A binder for Immunity protein 50 from Pseudomonas faces a mixed chemical surface. Aromatic and aliphatic side chains lie beside charged ones and stretches of loop backbone, so the binder must cover nonpolar groups without stranding polar groups away from water. The variants compared here derive from a minibinder of 94 residues.

Target sequence: MKFWNDFDRSIFFNKVFSMPIPIGEIVLFSIDIDNHRSHITLAFDIPEIPDKPPEKWTSEGFNTCRIGLSCGELSDVIIKNIPTLNSLHMTVQKQDDFFLARAESADSLIEFKTKYPSLCGPSVYINDPDSACC

Starting binder sequence: HLSPEEELAIRLLEKAGAEPTPKAIDEAAFVVSFLMWYYGISADKFAEKVDAEKGSEPVDALLDYVAQVANAENVEDVEYTEEVMDQIDELLNN

Predicted starting complex, target first:
């Protein structure tokens, strides 16, 4: 897989970006494992910002794009040193019967096999950790 | 038990004449969740706009799209055209 646009459920992602967006660097936000359903959901930020957003997003000054992967029928799950703020390099490789998802840095690894990867989002927000609710 | 998105999805499926199977609800809720987020509206506000514009071209376009998604194997099999998007925009963008 080369682009986030290649996943199932990318139809709405495709509406807010004018060009294909390559899979690459992410900042992981959450990992959710539902062992009962053999399912993992990753949520993460990508560096690209929608260039075809509705007027509402632009007028509010959003500067961060969050997406995710919702993945069913898991096998061979490896998680080593869950990152907090560091970026990971992500790849998703289609193999005969499954996809191999791998997000890694020098210190962290998240890797799993899934039969049914699909895209979550997109969403945008303002990434300002000093911004307090008034 | 049901999220606001799932409750609205069921209501839209019923208005569209589509059977609210678990799969249909999941597909419709995916569409509803995106639209609520894209336009920055709550499920209650979304439902209110649909009821207020009942029988309008924008509502008919929304319900037709929802019915097609409910009957498709995958949401990607249903074309989300600029024409459909423009109708939904007229309904939901204030």
């Amino acid at each position: 897989m080369k682009f986030w646009n290649d996943f199932d459920r990318s139809i709405f992602f495709n509406k807010v970006f004018s060009m294909p967006i390559p899979i690459g660097e992410i900042v992981l936000f959450s990992i959710d494992i539902d062992n009962h359903r053999s399912h993992i959901t990753l949520a993460f930020d990508i560096p690209e910002i929608p260039d075809k957003p509705p007027e509402k997003w632009t007028s509010e000054g959003f500067n961060t794009c969050r997406i995710g992967l919702s993945c069913g029928e898991l096998s061979d799950v490896i998680i080593k040193n869950i990152p907090t703020l560091n970026s990971l390099h992500m790849t998703v490789q289609k193999q005969d019967d499954f996809f191999l998802a791998r997000a890694e840095s020098a210190d962290s690894l998240i890797e799993f096999k899934t039969k049914y990867p699909s895209l979550c989002g997109p969403s945008v927000y303002i990434n300002d950790p000093d911004s307090a609710c008034c | 038990h049901l999220s606001p998105e799932e409750e609205l999805a069921i209501r839209l499926l019923e208005k569209a004449g589509a059977e609210p199977t678990p799969k249909a609800i999941d597909e419709a809720a995916f569409v509803v969740s995106f639209l609520m987020w894209y336009y920055g509206i709550s499920a209650d506000k979304f439902a209110e706009k649909v009821d207020a514009e009942k029988g309008s071209e924008p509502v008919d376009a929304l319900l037709d799209y929802v019915a097609q998604v409910a009957n498709a194997e995958n949401v990607e099999d249903v074309e989300y055209t600029e024409e459909v998007m423009d109708q939904i925009d007229e309904l939901l963008n204030n």

All structures and effects on binding are computed from predicted models of the interface, and none is measured.

In the starting complex, helix 2 of the binder supplies most of the contacts. D26 and E27 form salt bridges with target R9, while F30, V31 and F34 gather around target F12. Farther along, W37 rests against target W57, P122, S123 and V124, and Y38 against target V16 and P54. A binder loop adds V75 and E76 near target R9, and Y80 near target F12 and K15. Each step mutates the parent, meaning the best design so far, and is judged against it.

Step 1 assesses the E76D variant, whose predicted binding is stronger than the parent's. In the binder loop, E76 hydrogen bonds to the backbone of target R9 and S10. Aspartate keeps those bonds, adds one to the backbone of target I11 and stops packing against target D8, although the two negative charges remain close. The shorter side chain probably seats its carboxylate better against this stretch of backbone. E76D is carried forward.

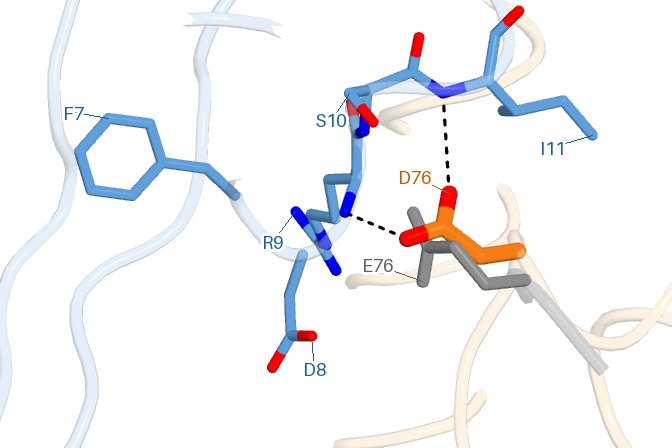
E76D beside target D8, R9, S10 and I11, with the old side chain in gray, the new one in orange and target residues in blue. These views use one predicted model apiece and draw its polar contacts as dashes; some don't hold up in repeat predictions, and the text doesn't count them.

Step 2 evaluates Y38V, and the prediction is unfavorable. Tyrosine reaches from helix 2 to target P54, whereas valine only grazes target W57, P122 and S123. The binder shifts, gaining contacts with target C120 and G121 but losing others, including V31 against target F12. A short, branched side chain seems unable to span the distance that the ring covers, and Y38 stays.

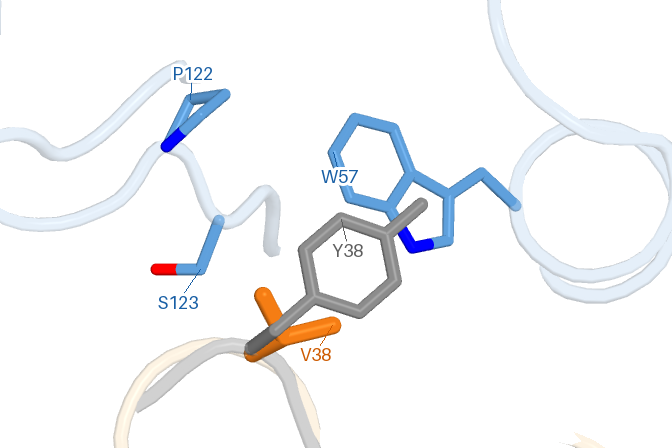
Y38V near target W57, P122 and S123, with the old binder laid onto the new pose.

Step 3 combines W37Q with Y65F, and calculations indicate that the pair is neutral toward complex formation. Glutamine keeps the backbone hydrogen bond to target W57 and the contact with target S123, but gives up tryptophan's packing against target V16, P122 and V124. In helix 4, Y65 only brushes target I11 and F12, and F65 makes no lasting contact. Elsewhere F34 gains target P122 and Y38 gains target K15, while Y80 loses contacts. Gains may offset losses, and neither mutation is kept.

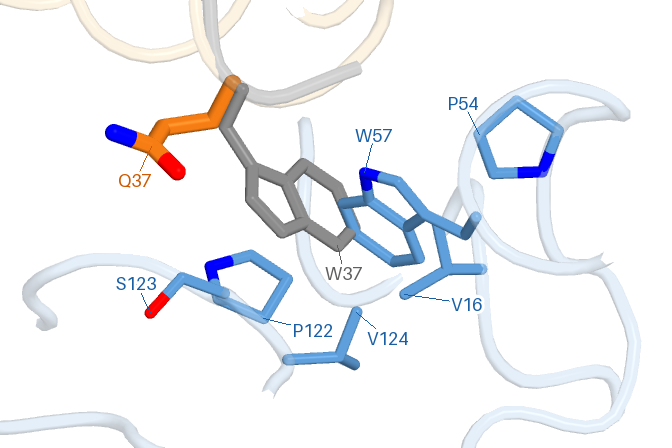
W37Q among target V16, W57, P122, S123 and V124.

Should the binder carry W37S and D86S, as in step 4, its affinity is predicted to rise sharply. Serine at 37 sheds the tryptophan's packing but retains the backbone hydrogen bond to target W57, and F34 gains target P122. Position 86, in helix 5, has no steady target contact before or after. A small residue at 37 may let helix 2 settle more comfortably, but the same F34 contact appears in step 3 without benefit. The contacts therefore leave the size of the gain unexplained, and neither mutation can be credited alone. Both enter the parent.

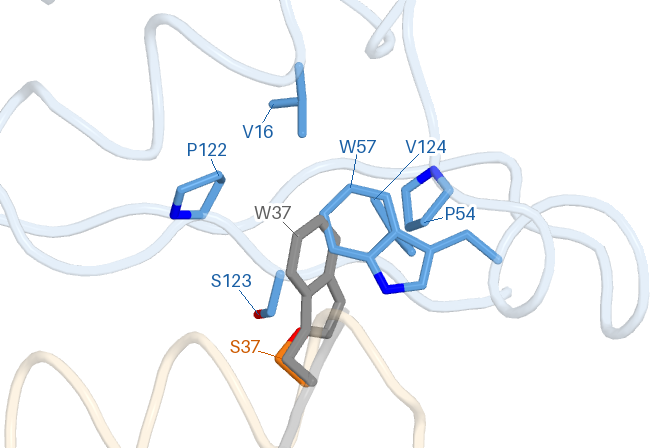
W37S among target V16, W57, P122, S123 and V124.

Step 5 introduces F30M, which is expected to bind far more loosely than the parent. From helix 2, F30 lies against both target R9 and F12, while methionine holds only the arginine. A flexible chain, though hydrophobic, appears to be a poor substitute for a broad ring that meets both neighbors. F30 is retained.

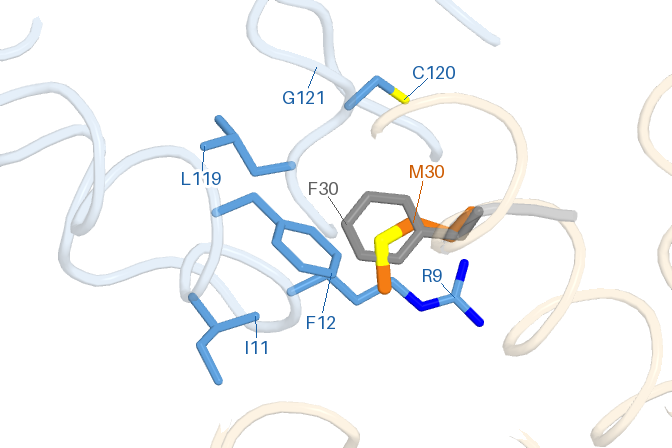
F30M with target R9, I11, F12 and L119 to G121.

Step 6 assesses the variant with F30E and V75Q, whose modelled binding is weaker than the parent's. Glutamate keeps target R9 but leaves target F12, instead touching target C120 and hydrogen bonding to the backbone of target G121. Loop position 75 moves from target R9 to D8. The whole binder shifts, so that D26 trades target R9 for target R37 and D76 loses its hold on target R9. The new polar contacts apparently fail to repay these losses, though either mutation could be responsible. Both are dropped.

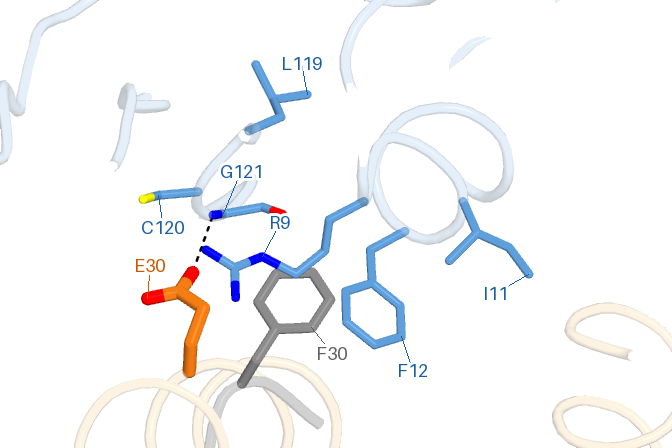
F30E with target R9, F12, C120 and G121.

Step 7 pairs D26K with F30Y, and calculations indicate that this strongly disfavors complex formation. Lysine replaces a salt bridge from helix 2 to target R9 with a positive charge beside that arginine. Tyrosine preserves the ring's packing against target R9 and F12, adds target I11 and hydrogen bonds to the backbone of target R9. Charge repulsion is the more obvious liability, but the pair does not isolate it. The parent is unchanged.

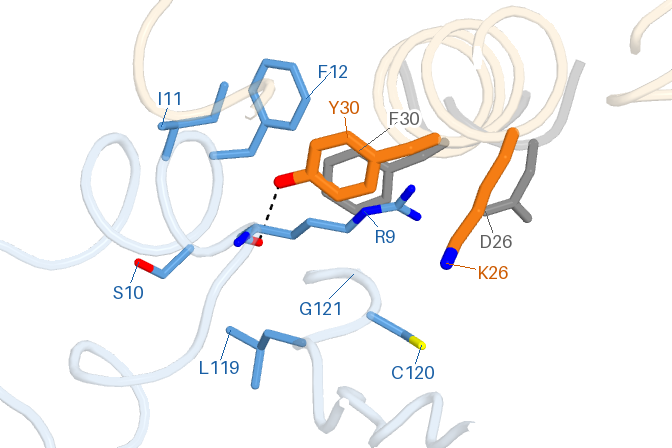
F30Y and D26K near target R9, S10, I11 and F12.

If the binder takes Y39R, in step 8, its affinity is predicted to fall. Both tyrosine and arginine at this helix 2 position only skim target K56, so the contacts offer no clear explanation. A positive charge near a lysine may be unwelcome, or the tyrosine may support the binder's own fold. Y39 stays.

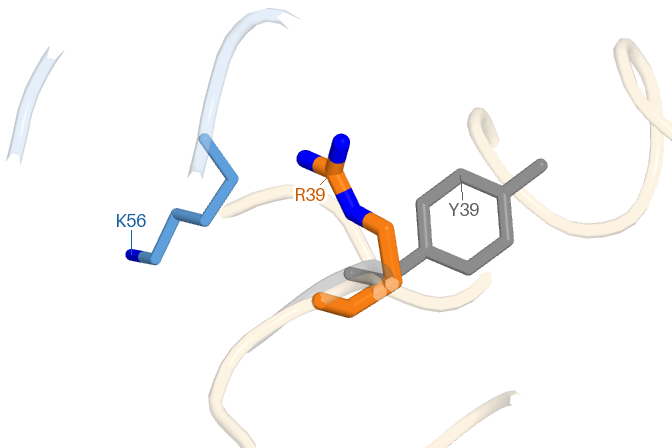
Y39R beside target K56.

Step 9 makes E27D, whose computed binding is probably indistinguishable from the parent's. Either acid forms a salt bridge from helix 2 to target R9. F30 and D76 pick up target I11 while V75 loses target R9, a rearrangement with no evident net benefit. The mutation is not adopted at this step.

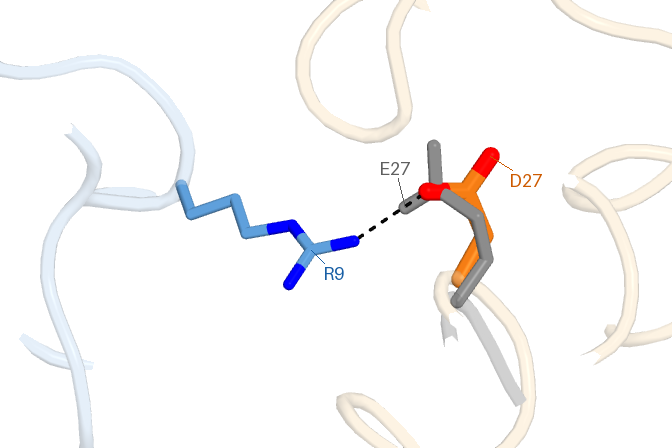
E27D beside target R9.

Step 10 examines the M85D variant, and its predicted binding is stronger than the parent's. In helix 5, methionine simply packs against target K15, whereas aspartate forms a salt bridge with it. F34 and Y38 also gain contact with that lysine, and Y38 with target V16. Lysine offers a charged tip on a hydrocarbon stem, and the binder now plausibly complements both, with an acid for one and rings for the other. M85D joins the parent.

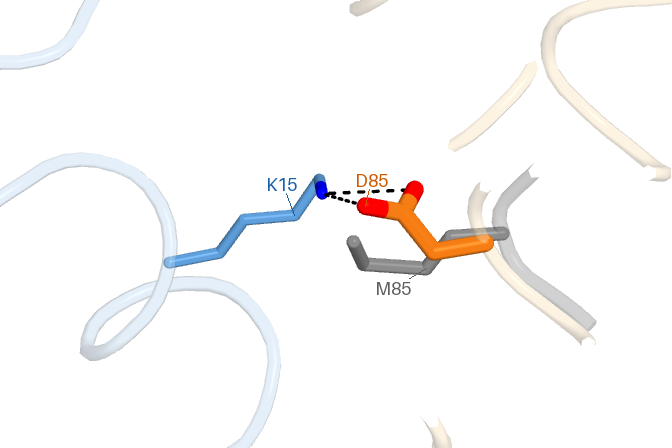
M85D beside target K15.

Step 11 evaluates E27D again, now alongside D85, and the computed effect is favorable. The salt bridge to target R9 persists and V75 again loses that arginine, so the contacts do not account for the gain. The comparison with step 9 suggests that a mutation's value can depend on the rest of the sequence. E27D is carried forward.

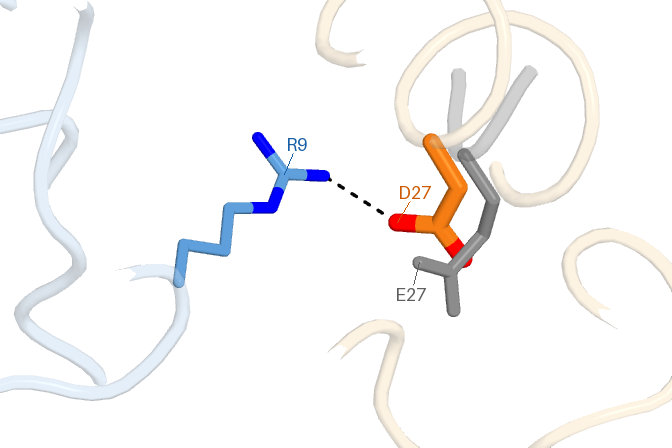
E27D and target R9.

Step 12 tests Y38M, which by calculation strongly disfavors complex formation. Tyrosine now touches target K15, V16 and P54, and methionine keeps only the proline. F34 also loses target K15, and new contacts elsewhere, such as F34 with target W57, seem not to compensate. As with valine, the replacement covers less of this patch. The parent keeps Y38.

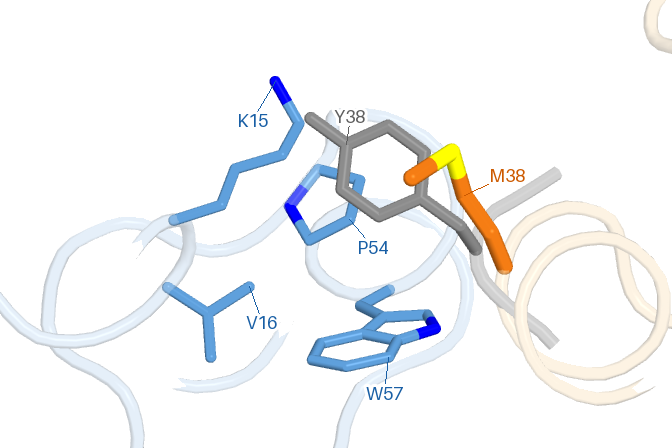
Y38M among target K15, V16, P54 and W57.

With D27N and F30Y together, in step 13, affinity is expected to fall. Asparagine reduces the salt bridge with target R9 to a hydrogen bond. Tyrosine again keeps the ring's contacts, adding target I11 and a bond to the backbone of target R9. Both designs containing Y30 thus fare worse despite its extra contacts, although each also removes an acid, which leaves the cause unresolved. Neither mutation is kept.

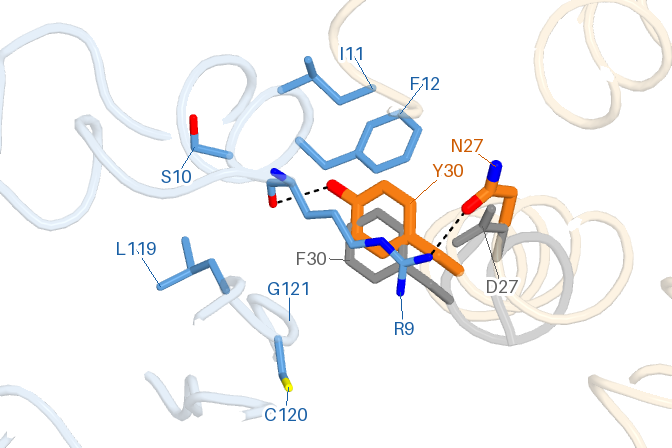
F30Y and D27N near target R9, S10, I11 and F12.

Step 14 brings in D27Q and N74S, and predicted binding is about the same as the parent's. Glutamine gives up the salt bridge and scarcely reaches target R9, while serine in the loop loses a marginal contact with target D8. The bridge from position 27 looks dispensable, perhaps because D26 still pairs with the arginine. The parent stands.

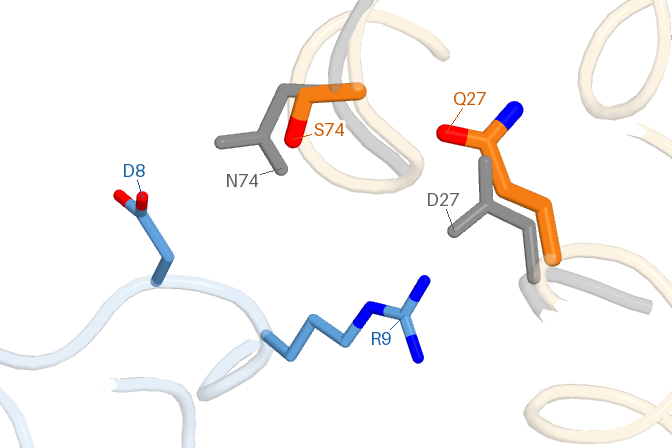
D27Q and N74S near target D8 and R9.

Step 15 assesses the D27I variant, whose modelled binding is on par with the parent's. Isoleucine cannot form the salt bridge and only brushes target R9, while V75 regains contact with that residue. This single mutation shows more directly that the model tolerates loss of charge at 27, so the gain in step 11 is hard to assign to the bridge. D27 remains.

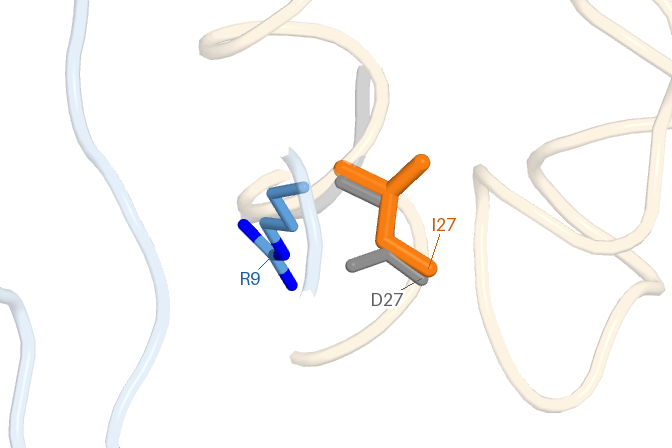
D27I beside target R9.

Step 16 evaluates Y38F, and the prediction is strongly unfavorable. Phenylalanine packs against target K15, V16 and P54 just as tyrosine does, so the contacts do not explain the loss. The only chemical difference is the hydroxyl, which may help orient the ring or suit a partly solvated edge. Y38 is retained.

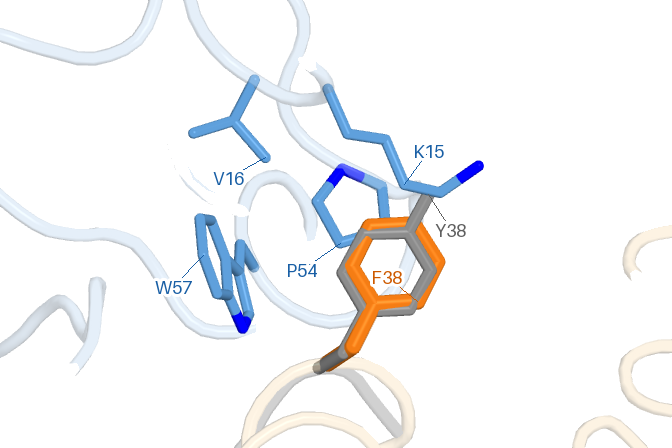
Y38F among target K15, V16, P54 and W57.

Step 17 tests N74S alone, and calculations indicate that it is neutral toward complex formation. Both side chains make only glancing contact with target D8, and D76 gains a hydrogen bond to the backbone of target I11 without evident benefit. In agreement with step 14, this loop position appears peripheral. The mutation is left out.

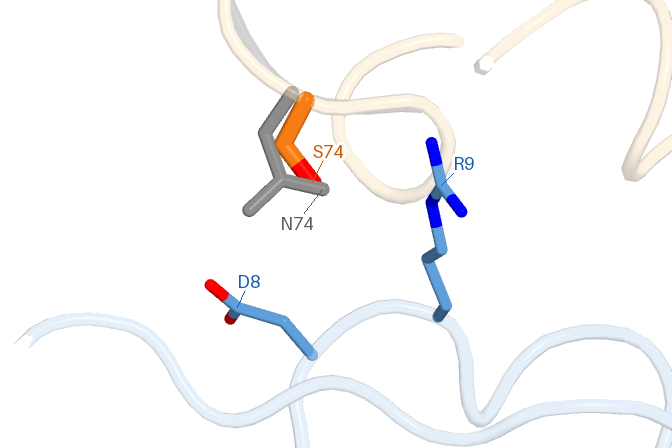
N74S near target D8 and R9.

Should the binder carry D27N and Y80R, as in step 18, its affinity is predicted to fall. Asparagine again offers target R9 a hydrogen bond in place of a salt bridge. In the loop, arginine abandons tyrosine's packing against target F12 and brings a positive charge close to target K15, while Y38 loses target V16. The tolerance of position 27 for glutamine and isoleucine points toward Y80R, but D27N is never tested alone and may contribute. Both are discarded.

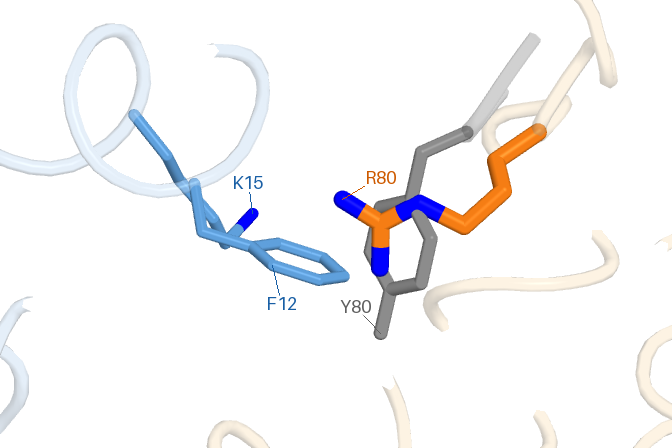
Y80R near target F12 and K15.

The best design overall is the one made in step 11, which carries E27D, W37S, E76D, M85D and D86S. It ranks far above the start in predicted binding, and its interface is modelled with confidence.

Final binder sequence: HLSPEEELAIRLLEKAGAEPTPKAIDDAAFVVSFLMSYYGISADKFAEKVDAEKGSEPVDALLDYVAQVANAENVDDVEYTEEVDSQIDELLNN

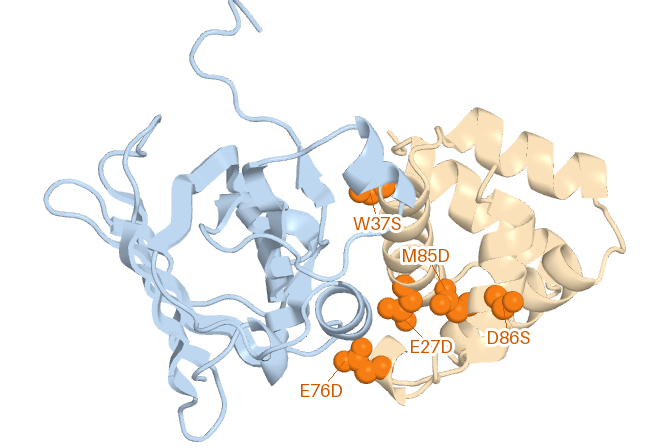
The whole final complex, with the target in pale blue, the binder in pale orange and side chains that differ from the start as orange spheres.

The predictions favor a binder with an aromatic center flanked by acids. F30, V31, F34 and Y80 cover target F12, and Y38 spans target K15, V16 and P54. Single mutations give the clearest support to phenylalanine at 30 and tyrosine at 38, where even removing the hydroxyl is costly. Around this center, the models favor aspartate at 85 for target K15, aspartate at 76 for the backbone around target R9, and probably an acid at 26 for that arginine's side chain. Position 27 does well with aspartate but tolerates some neutral residues. Position 37 needs no large ring, and serine there is favored in combination with serine at 86. The changes to avoid, by these predictions, are replacing the rings at 30 and 38 with short or flexible side chains and, more tentatively, placing positive charges near target R9, K15 or K56.